# A nanobody interface on the UPF0179 protein AYL31_009120

The surface covered by this nanobody is made of several strands and their flanking loops, with hydrophobic side chains lying between positively charged ones. It belongs to the UPF0179 protein AYL31_009120 of an unclassified Candidatus Bathyarchaeota, and the sequence may represent only one domain. All structures and binding effects described here are computed, not measured, and may be mistaken.

Target sequence: MGGENLGRERRHIITLIGPGQAKLGMRFLHKGGTPKCEDCQYRRVCIENLEPGRIYKIVGVREKTLFCDAYGMEMVVVEVSESEVEAAIPSGSAIEGAIISFKTPECMEDDCENYRLCFPEGLKNGDRSQILEVDGSLRCRLGIPLRRVRLLRVRS

Starting nanobody: EVQLVESGGGLVQAGGSLRLSCAASGFISNIFEETWYRQAPGKEREWVAAIILPRVIHYADSVKGRFTISRDNSKNTVYLQMNSLKPEDTAVYYCNVEIILKDGYYDEYWGQGTQVTVSS

Predicted starting complex, target first:
């Protein structure tokens, strides 16, 4: 009577977000709490359940709210998952479905047109990531053969 | 394994009342939310009432003023008092408990459901 109907869905994270951002598909960078959040009764569901520096995507919006004393407003209960991130990786590693260890290049070209792909928000050196999609080649000023990819971090 | 067991459903005439109970078979830690859902034949499951941290209560507009959710901590049981019942309230009612795991993800327990039928 049991196993199939346990219905455990454990891949989404519950969090709180302002009403202006509480829309399906909206993405946000989690920066952590402010000092006002240190004594908040909702800290475990609002701040501590997300990793600072990661991008999350809203995959569910609930009709329920909780009052946030720090901002003096009602916050919406939402479901999120960690978002995939577009990045540039060496062409030799760009195999769809493969798991890689993401690494930012040794590059000082901070005005490069590919900067945000080579140094993407939401990923850090050493992040194990699955390549979900391999897109076109990128022009690299240093001559490195790069591909545009969509990555999803794999937690170990 | 902890299981949720609903009881209190049945057949009732419009305007009547029923009290549903949801009892947990054991201790559940780190509860975030306890919710009653309902699902009528051919329709999507919808929430009707919830208690979330620490005692914040929400009701769906369709039941507000008629249904009351409550919890008896000594019995580890959640109740749904349903008054002024309408034929539109006819559905299978489910109890749901959501917990927050240490890794930040949520998990949930569901009961088997109890049938509520409101005749005109």
């Amino acid at each position: 009577m049991g196993g199939e109907n346990l219905g455990r869905e454990r891949r989404h994270i519950i969090t709180l977000i302002g009403p202006g951002q509480a829309k399906l598909g909206m993405r946000f960078l989690h920066k952590g709490g402010t000092p006002k959040c240190e004594d908040c009764q909702y800290r475990r569901v609002c701040i501590e359940n997300l990793e600072p520096g990661r991008i999350y995507k809203i995959v569910g919006v609930r009709e329920k709210t909780l009052f946030c004393d720090a901002y003096g407003m009602e916050m919406v209960v939402v479901e999120v998952s960690e978002s995939e991130v577009e990045a540039a990786i060496p062409s030799g590693s760009a195999i769809e479905g493969a798991i890689i260890s993401f690494k930012t290049p040794e590059c000082m070209e901070d005005d490069c047109e590919n900067y945000r792909l080579c140094f993407p928000e939401g990923l850090k050196n050493g992040d194990r990531s699955q390549i979900l999609e391999v897109d076109g080649s990128l022009r690299c000023r240093l001559g490195i053969p790069l591909r545009r990819v969509r990555l999803l971090r794999v937690r170990s | 394994e902890v299981q949720l067991v609903e009881s209190g459903g049945g057949l009732v005439q419009a305007g009547g009342s029923l009290r549903l109970s949801c009892a947990a078979s054991g201790f559940i830690s780190n509860i975030f939310e306890e919710t009653w859902y309902r699902q009528a034949p051919g329709k999507e499951r919808e929430w009707v009432a919830a208690i979330i941290l620490p005692r914040v209560i929400h009701y769906a507009d369709s039941v507000k003023g008629r249904f009351t959710i409550s919890r008896d901590n000594s019995k580890n049981t959640v109740y749904l008092q349903m008054n002024s019942l309408k034929p539109e309230d006819t559905a299978v009612y489910y109890c749901n408990v959501e917990i927050i795991l240490k890794d930040g993800y949520y998990d949930e327990y569901w009961g088997q459901g109890t049938q509520v039928t409101v005749s005109s």

Numbering runs sequentially along each chain and follows no antibody scheme. In the starting model, CDR3 lies along target residues R10 to I14, CDR1 reaches from target I14 and V45 to R62 and K64, and CDR2 covers target K64 to L66 and touches Y42. Every substitution is in the nanobody, and each mutant is compared with the baseline, the best design up to that point.

## The CDR3 tyrosines and the hydrophobic patch

Y105L, in CDR3, is expected to give a weaker binder. The tyrosine lies across target R10, R11, H12 and I13, whereas leucine only grazes the last three. Nanobody N30 settles more closely against target R44, but this does not compensate. A broad ring probably covers this stretch of chain better than a short, branched side chain. The starting design remains the baseline.

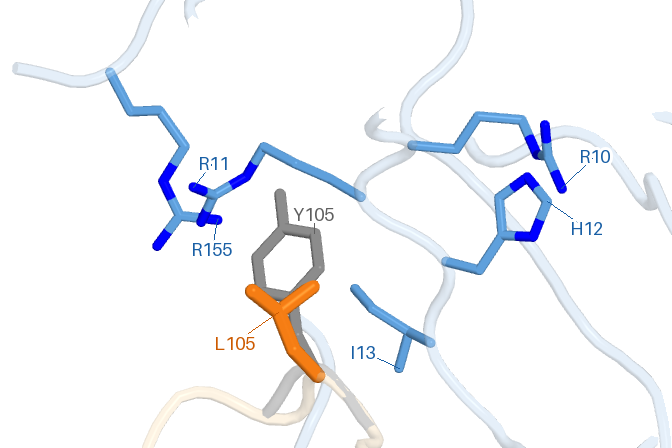
Y105L beside target R10, R11, H12, I13 and R155, with the old side chain in gray, the new one in orange and target residues in blue. Dashes in these pictures mark polar contacts in a single prediction; the text follows the consensus of the predictions, so the two can differ.

At the next position, Y106F is predicted to be harmless, though it brings no gain and is not kept. Phenylalanine preserves the backbone hydrogen bond to target H12 and the contacts with H12, I14 and E79, and also touches I13. The tyrosine hydroxyl thus seems dispensable in this pose.

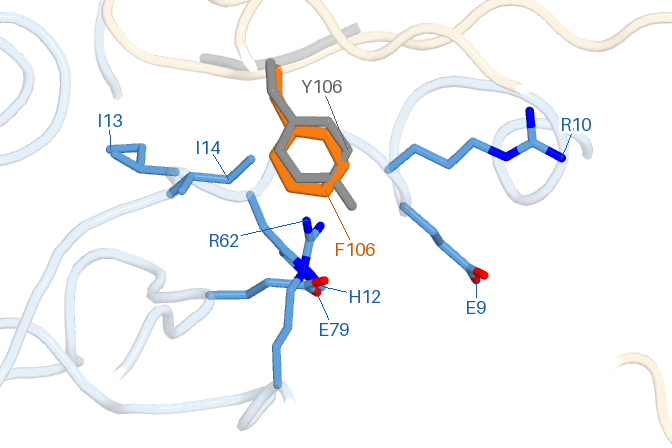
Y106F among target R10, H12, I13, I14 and E79.

The combination F32G, Y106L and D107I is disfavored by the calculation. In the baseline, F32 of CDR1 rests on the hydrophobic patch formed by target I14, V45 and V77, Y106 meets I14 as well, and D107 just brushes target R8. The mutant cannot be placed reliably on the target. Removing both rings from around I14 is a plausible cause, but the effects of the substitutions cannot be separated here.

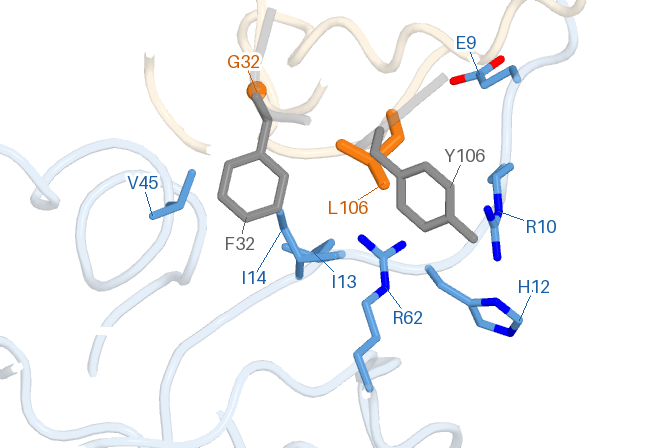
Y106L and F32G with target H12, I13, I14, V45 and R62.

With F32A, P54S and D103I together, the modelled interface deteriorates sharply, and again no dependable binding mode emerges. Alanine is too short to fill the patch as phenylalanine does. P54 in CDR2 has only glancing contact with target Q41 and Y42, as does D103 in CDR3 with target R10 and R155. The lost ring is the obvious suspect, although the other changes could alter loop shape.

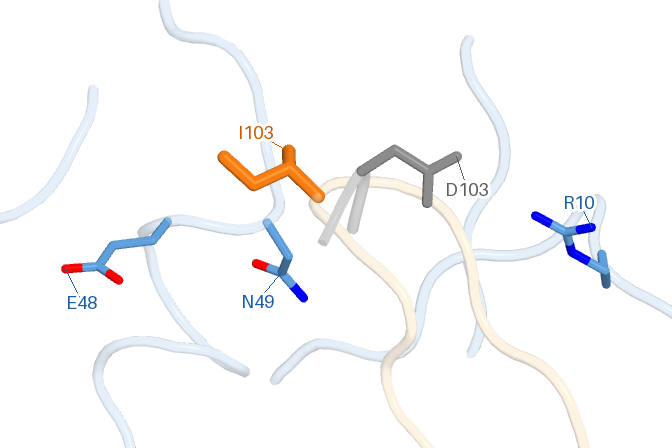
D103I near target R10, E48 and N49, with the mutant laid onto the earlier design's pose.

Making I100V, L101V and Y106D in CDR3 leaves predicted binding about the same. Position 100 moves from target I14 to R44, V45 and N49, while position 101 leaves target R10 and only skims N49. D106 gives up the contact with target E79, but keeps the backbone bond to H12, touches I13 and I14, and hydrogen-bonds to the I14 backbone. Nanobody Y105 loses target I13, and N30 draws closer to target R44. The loop apparently trades one set of contacts for another while its backbone pairing holds. The baseline is unchanged.

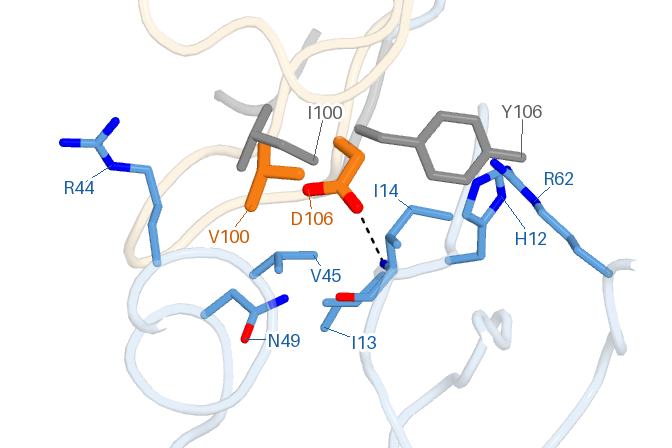
Y106D and I100V with target H12, I13, I14, R44, V45 and N49.

## The basic strand and the CDR3 turn

E98F is expected to hurt. This CDR3 glutamate forms a salt bridge with target R62, and with phenylalanine in its place the docking becomes uncertain. A bulky nonpolar ring cannot accept hydrogen bonds from the arginine as a carboxylate does, which probably leaves R62 poorly satisfied.

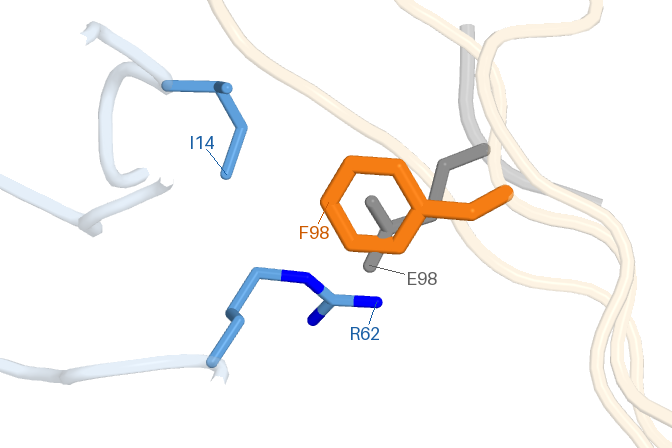
E98F next to target I14 and R62.

G104M is predicted to be very harmful. The glycine in CDR3 makes only faint contact with target I13 and N49, so there is little to lose directly, yet the mutant has no trustworthy pose. The contacts do not explain the size of the effect, though a long nonpolar chain may be ill suited to this partly polar site.

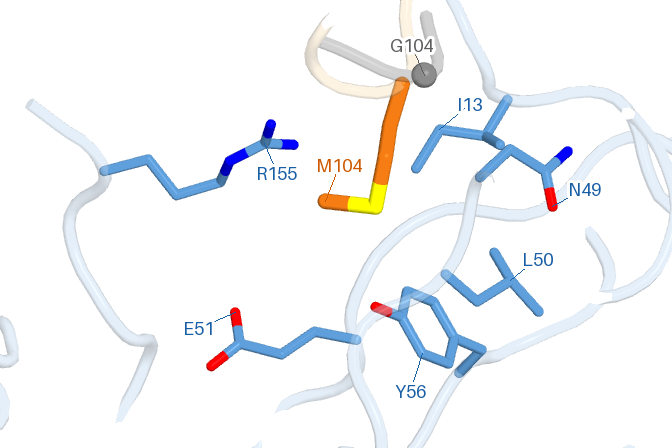
G104M with target I13, N49, L50, E51, Y56 and R155.

In CDR2, H58E is expected to make a much weaker binder. The histidine lies against target K64 and T65 and hydrogen-bonds to the T65 backbone, while the glutamate mutant finds no convincing position. An acid might seem a good match for K64, but it lacks the flat ring, cannot normally donate a hydrogen bond, and brings negative charge near target E63. Any of these could outweigh the attraction.

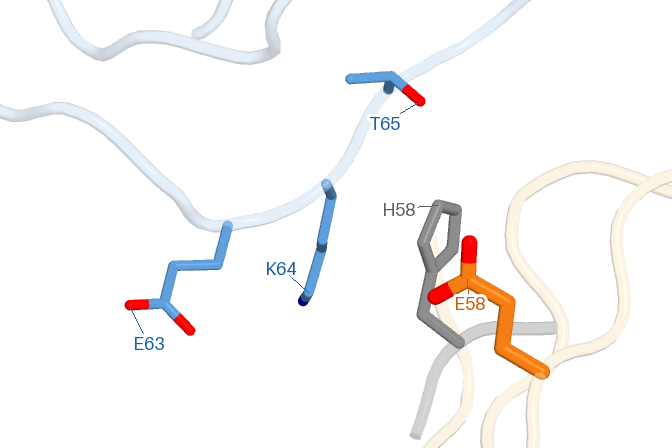
H58E beside target E63, K64 and T65.

The modelled interface also deteriorates with N30F, A50V and Y106F, and the geometry of the complex is left unresolved. N30 in CDR1 had hydrogen-bonded to target R44, and the small A50 in CDR2 had sat against target K64. Since Y106F is neutral alone, suspicion falls on the lost hydrogen bond, on crowding at K64, or on both.

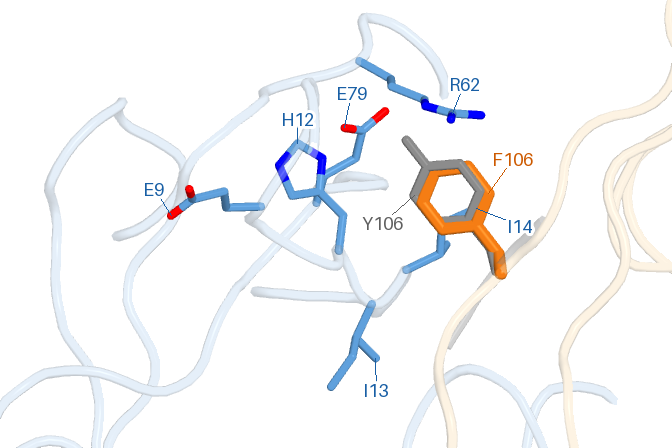
Y106F with target H12, I13, I14, R62 and E79.

## CDR1 and the neighboring loop contacts

F32G on its own is strongly disfavored by the calculation. Glycine leaves no side chain to cover target I14, V45 and V77, and the nanobody no longer docks with any certainty. This isolates position 32 and supports the view that its ring is a hydrophobic anchor. Why the earlier triple mutant containing F32G suffers less is unclear.

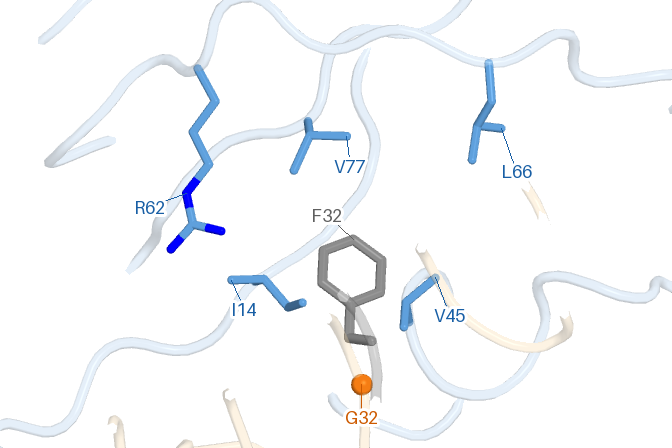
F32G facing target I14, V45, R62, L66 and V77.

Together, V56I, G104L and Y106F are expected to hurt badly. V56 in CDR2 touches target L66, and isoleucine enlarges it only modestly, while leucine adds nonpolar bulk where G104 approaches target I13 and N49. No reliable complex is available to inspect. The resemblance to G104M points toward position 104, although V56I is not tested alone.

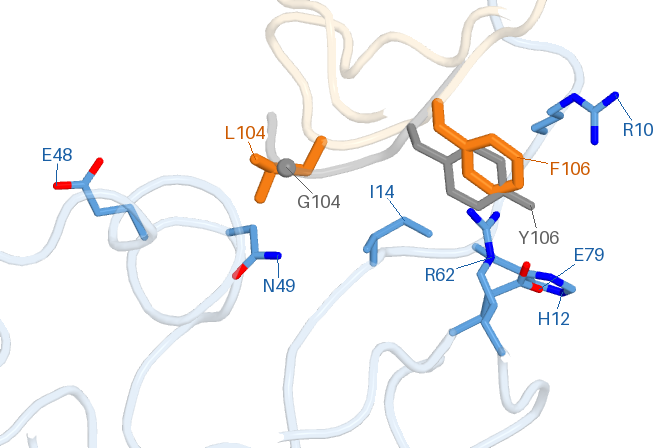
Y106F and G104L with target H12, I14, E48, N49 and E79.

A mutant carrying N30G, G104F and D107N is predicted to bind more weakly, and its placement is also doubtful. It removes the side chain that bonds to target R44, puts a nonpolar ring near target N49, and neutralizes an aspartate that scarcely reaches target R8. The first two changes look more consequential, but neither is isolated.

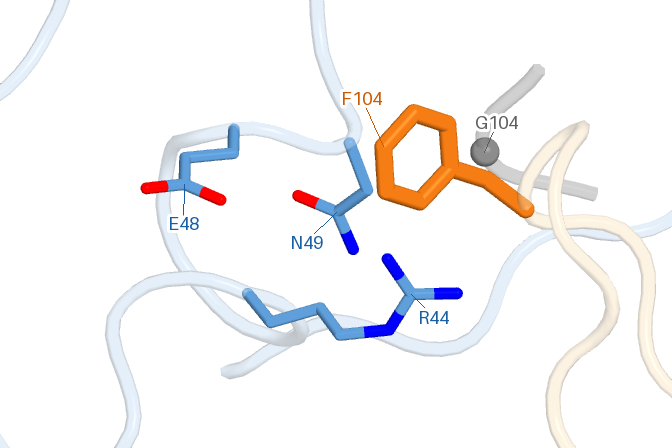
G104F near target R44, E48 and N49.

E33V is predicted to be harmful. The CDR1 glutamate forms salt bridges with both target R62 and K64 and lies along the lysine side chain. Valine can offer neither the charge nor the reach, which probably explains why the mutant lacks a well-defined pose. The starting design is still the baseline.

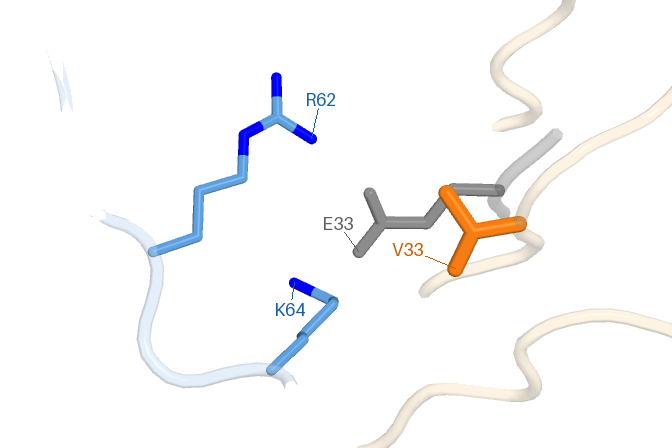
E33V facing target R62 and K64.

## The polar rim and the CDR2 contacts

With G104H, the modelled interface improves. Where glycine hardly met the target, histidine rests against target N49 and hydrogen-bonds to the backbone of E48. The position therefore has room for a side chain. Methionine fares poorly here, as do the mutants containing leucine or phenylalanine, so the polarity of the histidine ring is the likely difference. G104H is carried forward as the new baseline.

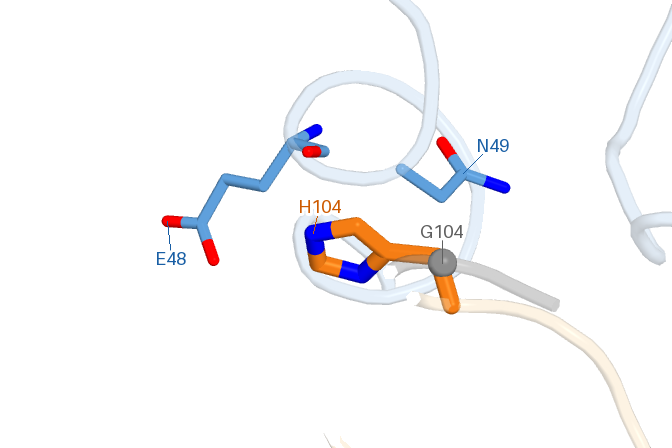
G104H beside target E48 and N49.

On this baseline, I52D is expected to give a far weaker binder. The CDR2 isoleucine nestles against target K64 and L66, and the aspartate mutant cannot be positioned with confidence. As with H58E, a nearby lysine does not make an acid welcome. The site probably presents the hydrocarbon stem of K64 together with the leucine, where burying a charge would be costly.

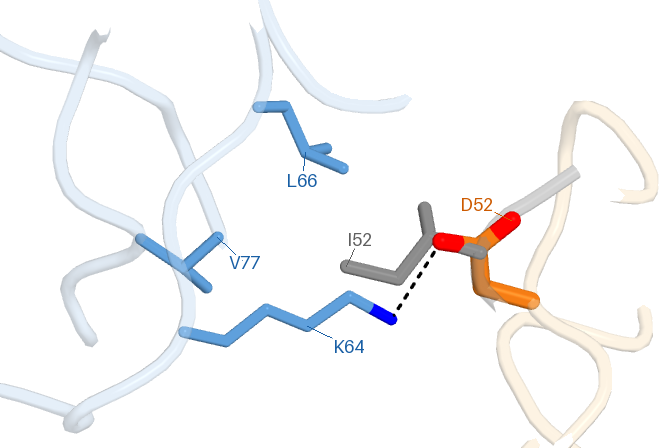
I52D with target K64, L66 and V77.

The combination P54L, E98Q and D107S is strongly favored by the calculation. P54, which in the baseline lies against target Q41 and Y42, becomes a leucine with no persistent target contact. Q98 replaces the salt bridge to target R62 with a hydrogen bond, and S107 lightly touches target G7, R8 and E9, where the aspartate had no stable partner.

The pose also shifts. Nanobody L53 gains contact with target Y42, R55 hydrogen-bonds to target Q41, and L101 meets target E9, while I100 loses target V45 and D103 loses a salt bridge to target R11. The benefit may come from this reseating, and no single substitution can be credited. Unlike phenylalanine, glutamine does preserve a polar partner for R62. All three substitutions join G104H in the baseline.

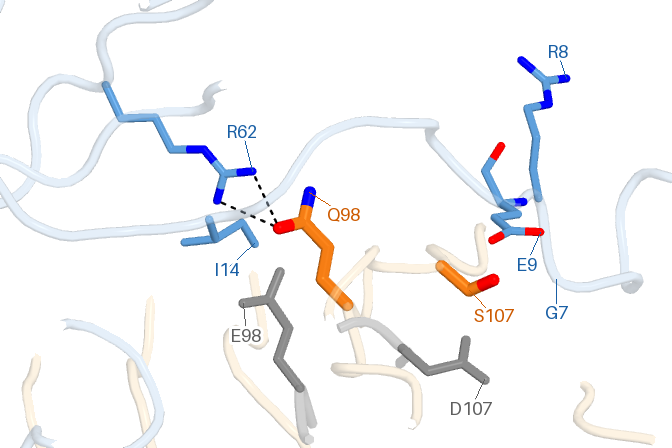
E98Q and D107S with target G7, R8, E9, I14 and R62.

Adding R55N, Y105R and E108P is predicted to be very harmful. N55 no longer holds target Q41. Y105 had covered target R11, H12 and I13 and hydrogen-bonded to R155, whereas arginine keeps only H12 and bonds to the R11 backbone. E108 in CDR3 had paired with the backbone of target R8 and formed a salt bridge with R10, and proline, lacking both an amide hydrogen and a charge, does neither.

Nanobody Y106 also loses its backbone bond to target R10, L101 leaves target E9, and D103 moves away from the like charge of E9. The pattern suggests that CDR3 partly peels off the target strand, though the blame cannot be apportioned. The mutant is discarded.

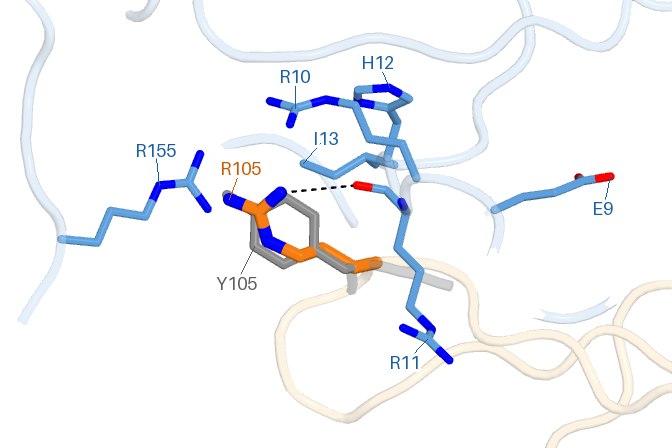
Y105R among target E9, R10, R11, H12, I13 and R155.

## The complete interface

The best design carries P54L, E98Q, G104H and D107S. It is predicted to bind far better than the starting nanobody, and its interface is modelled with confidence.

Final nanobody: EVQLVESGGGLVQAGGSLRLSCAASGFISNIFEETWYRQAPGKEREWVAAIILLRVIHYADSVKGRFTISRDNSKNTVYLQMNSLKPEDTAVYYCNVQIILKDHYYSEYWGQGTQVTVSS

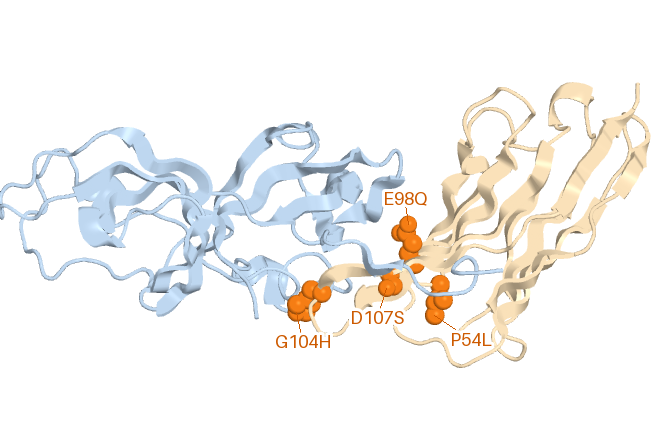
The whole final complex, with the target in pale blue, the nanobody in pale orange and the side chains that differ from the start as orange spheres.

The predictions favor a binder that covers target I14, V45 and V77 with a large hydrophobic side chain, as F32 does. Target R62 and K64 call for an acid at nanobody position 33 and a polar partner at 98, where glutamine serves in the best design. Along target K64 to L66, the preference is for nonpolar contact from I52 and a hydrogen-bonding ring at H58.

In CDR3, the favored arrangement pairs the backbone at 106 and 108 with target R8, R10 and H12, and lays Y105 across target R11 to I13. The side chain at 106 appears more flexible in its requirements. Histidine suits position 104, where in the final pose it lies against target I13 and N49.

The calculations argue against shrinking position 32, placing acids at 52 or 58, replacing Y105 with leucine, or using nonpolar side chains at 33, 98 or 104. Proline at 108 is also suspect, although that evidence comes only from a combined mutant.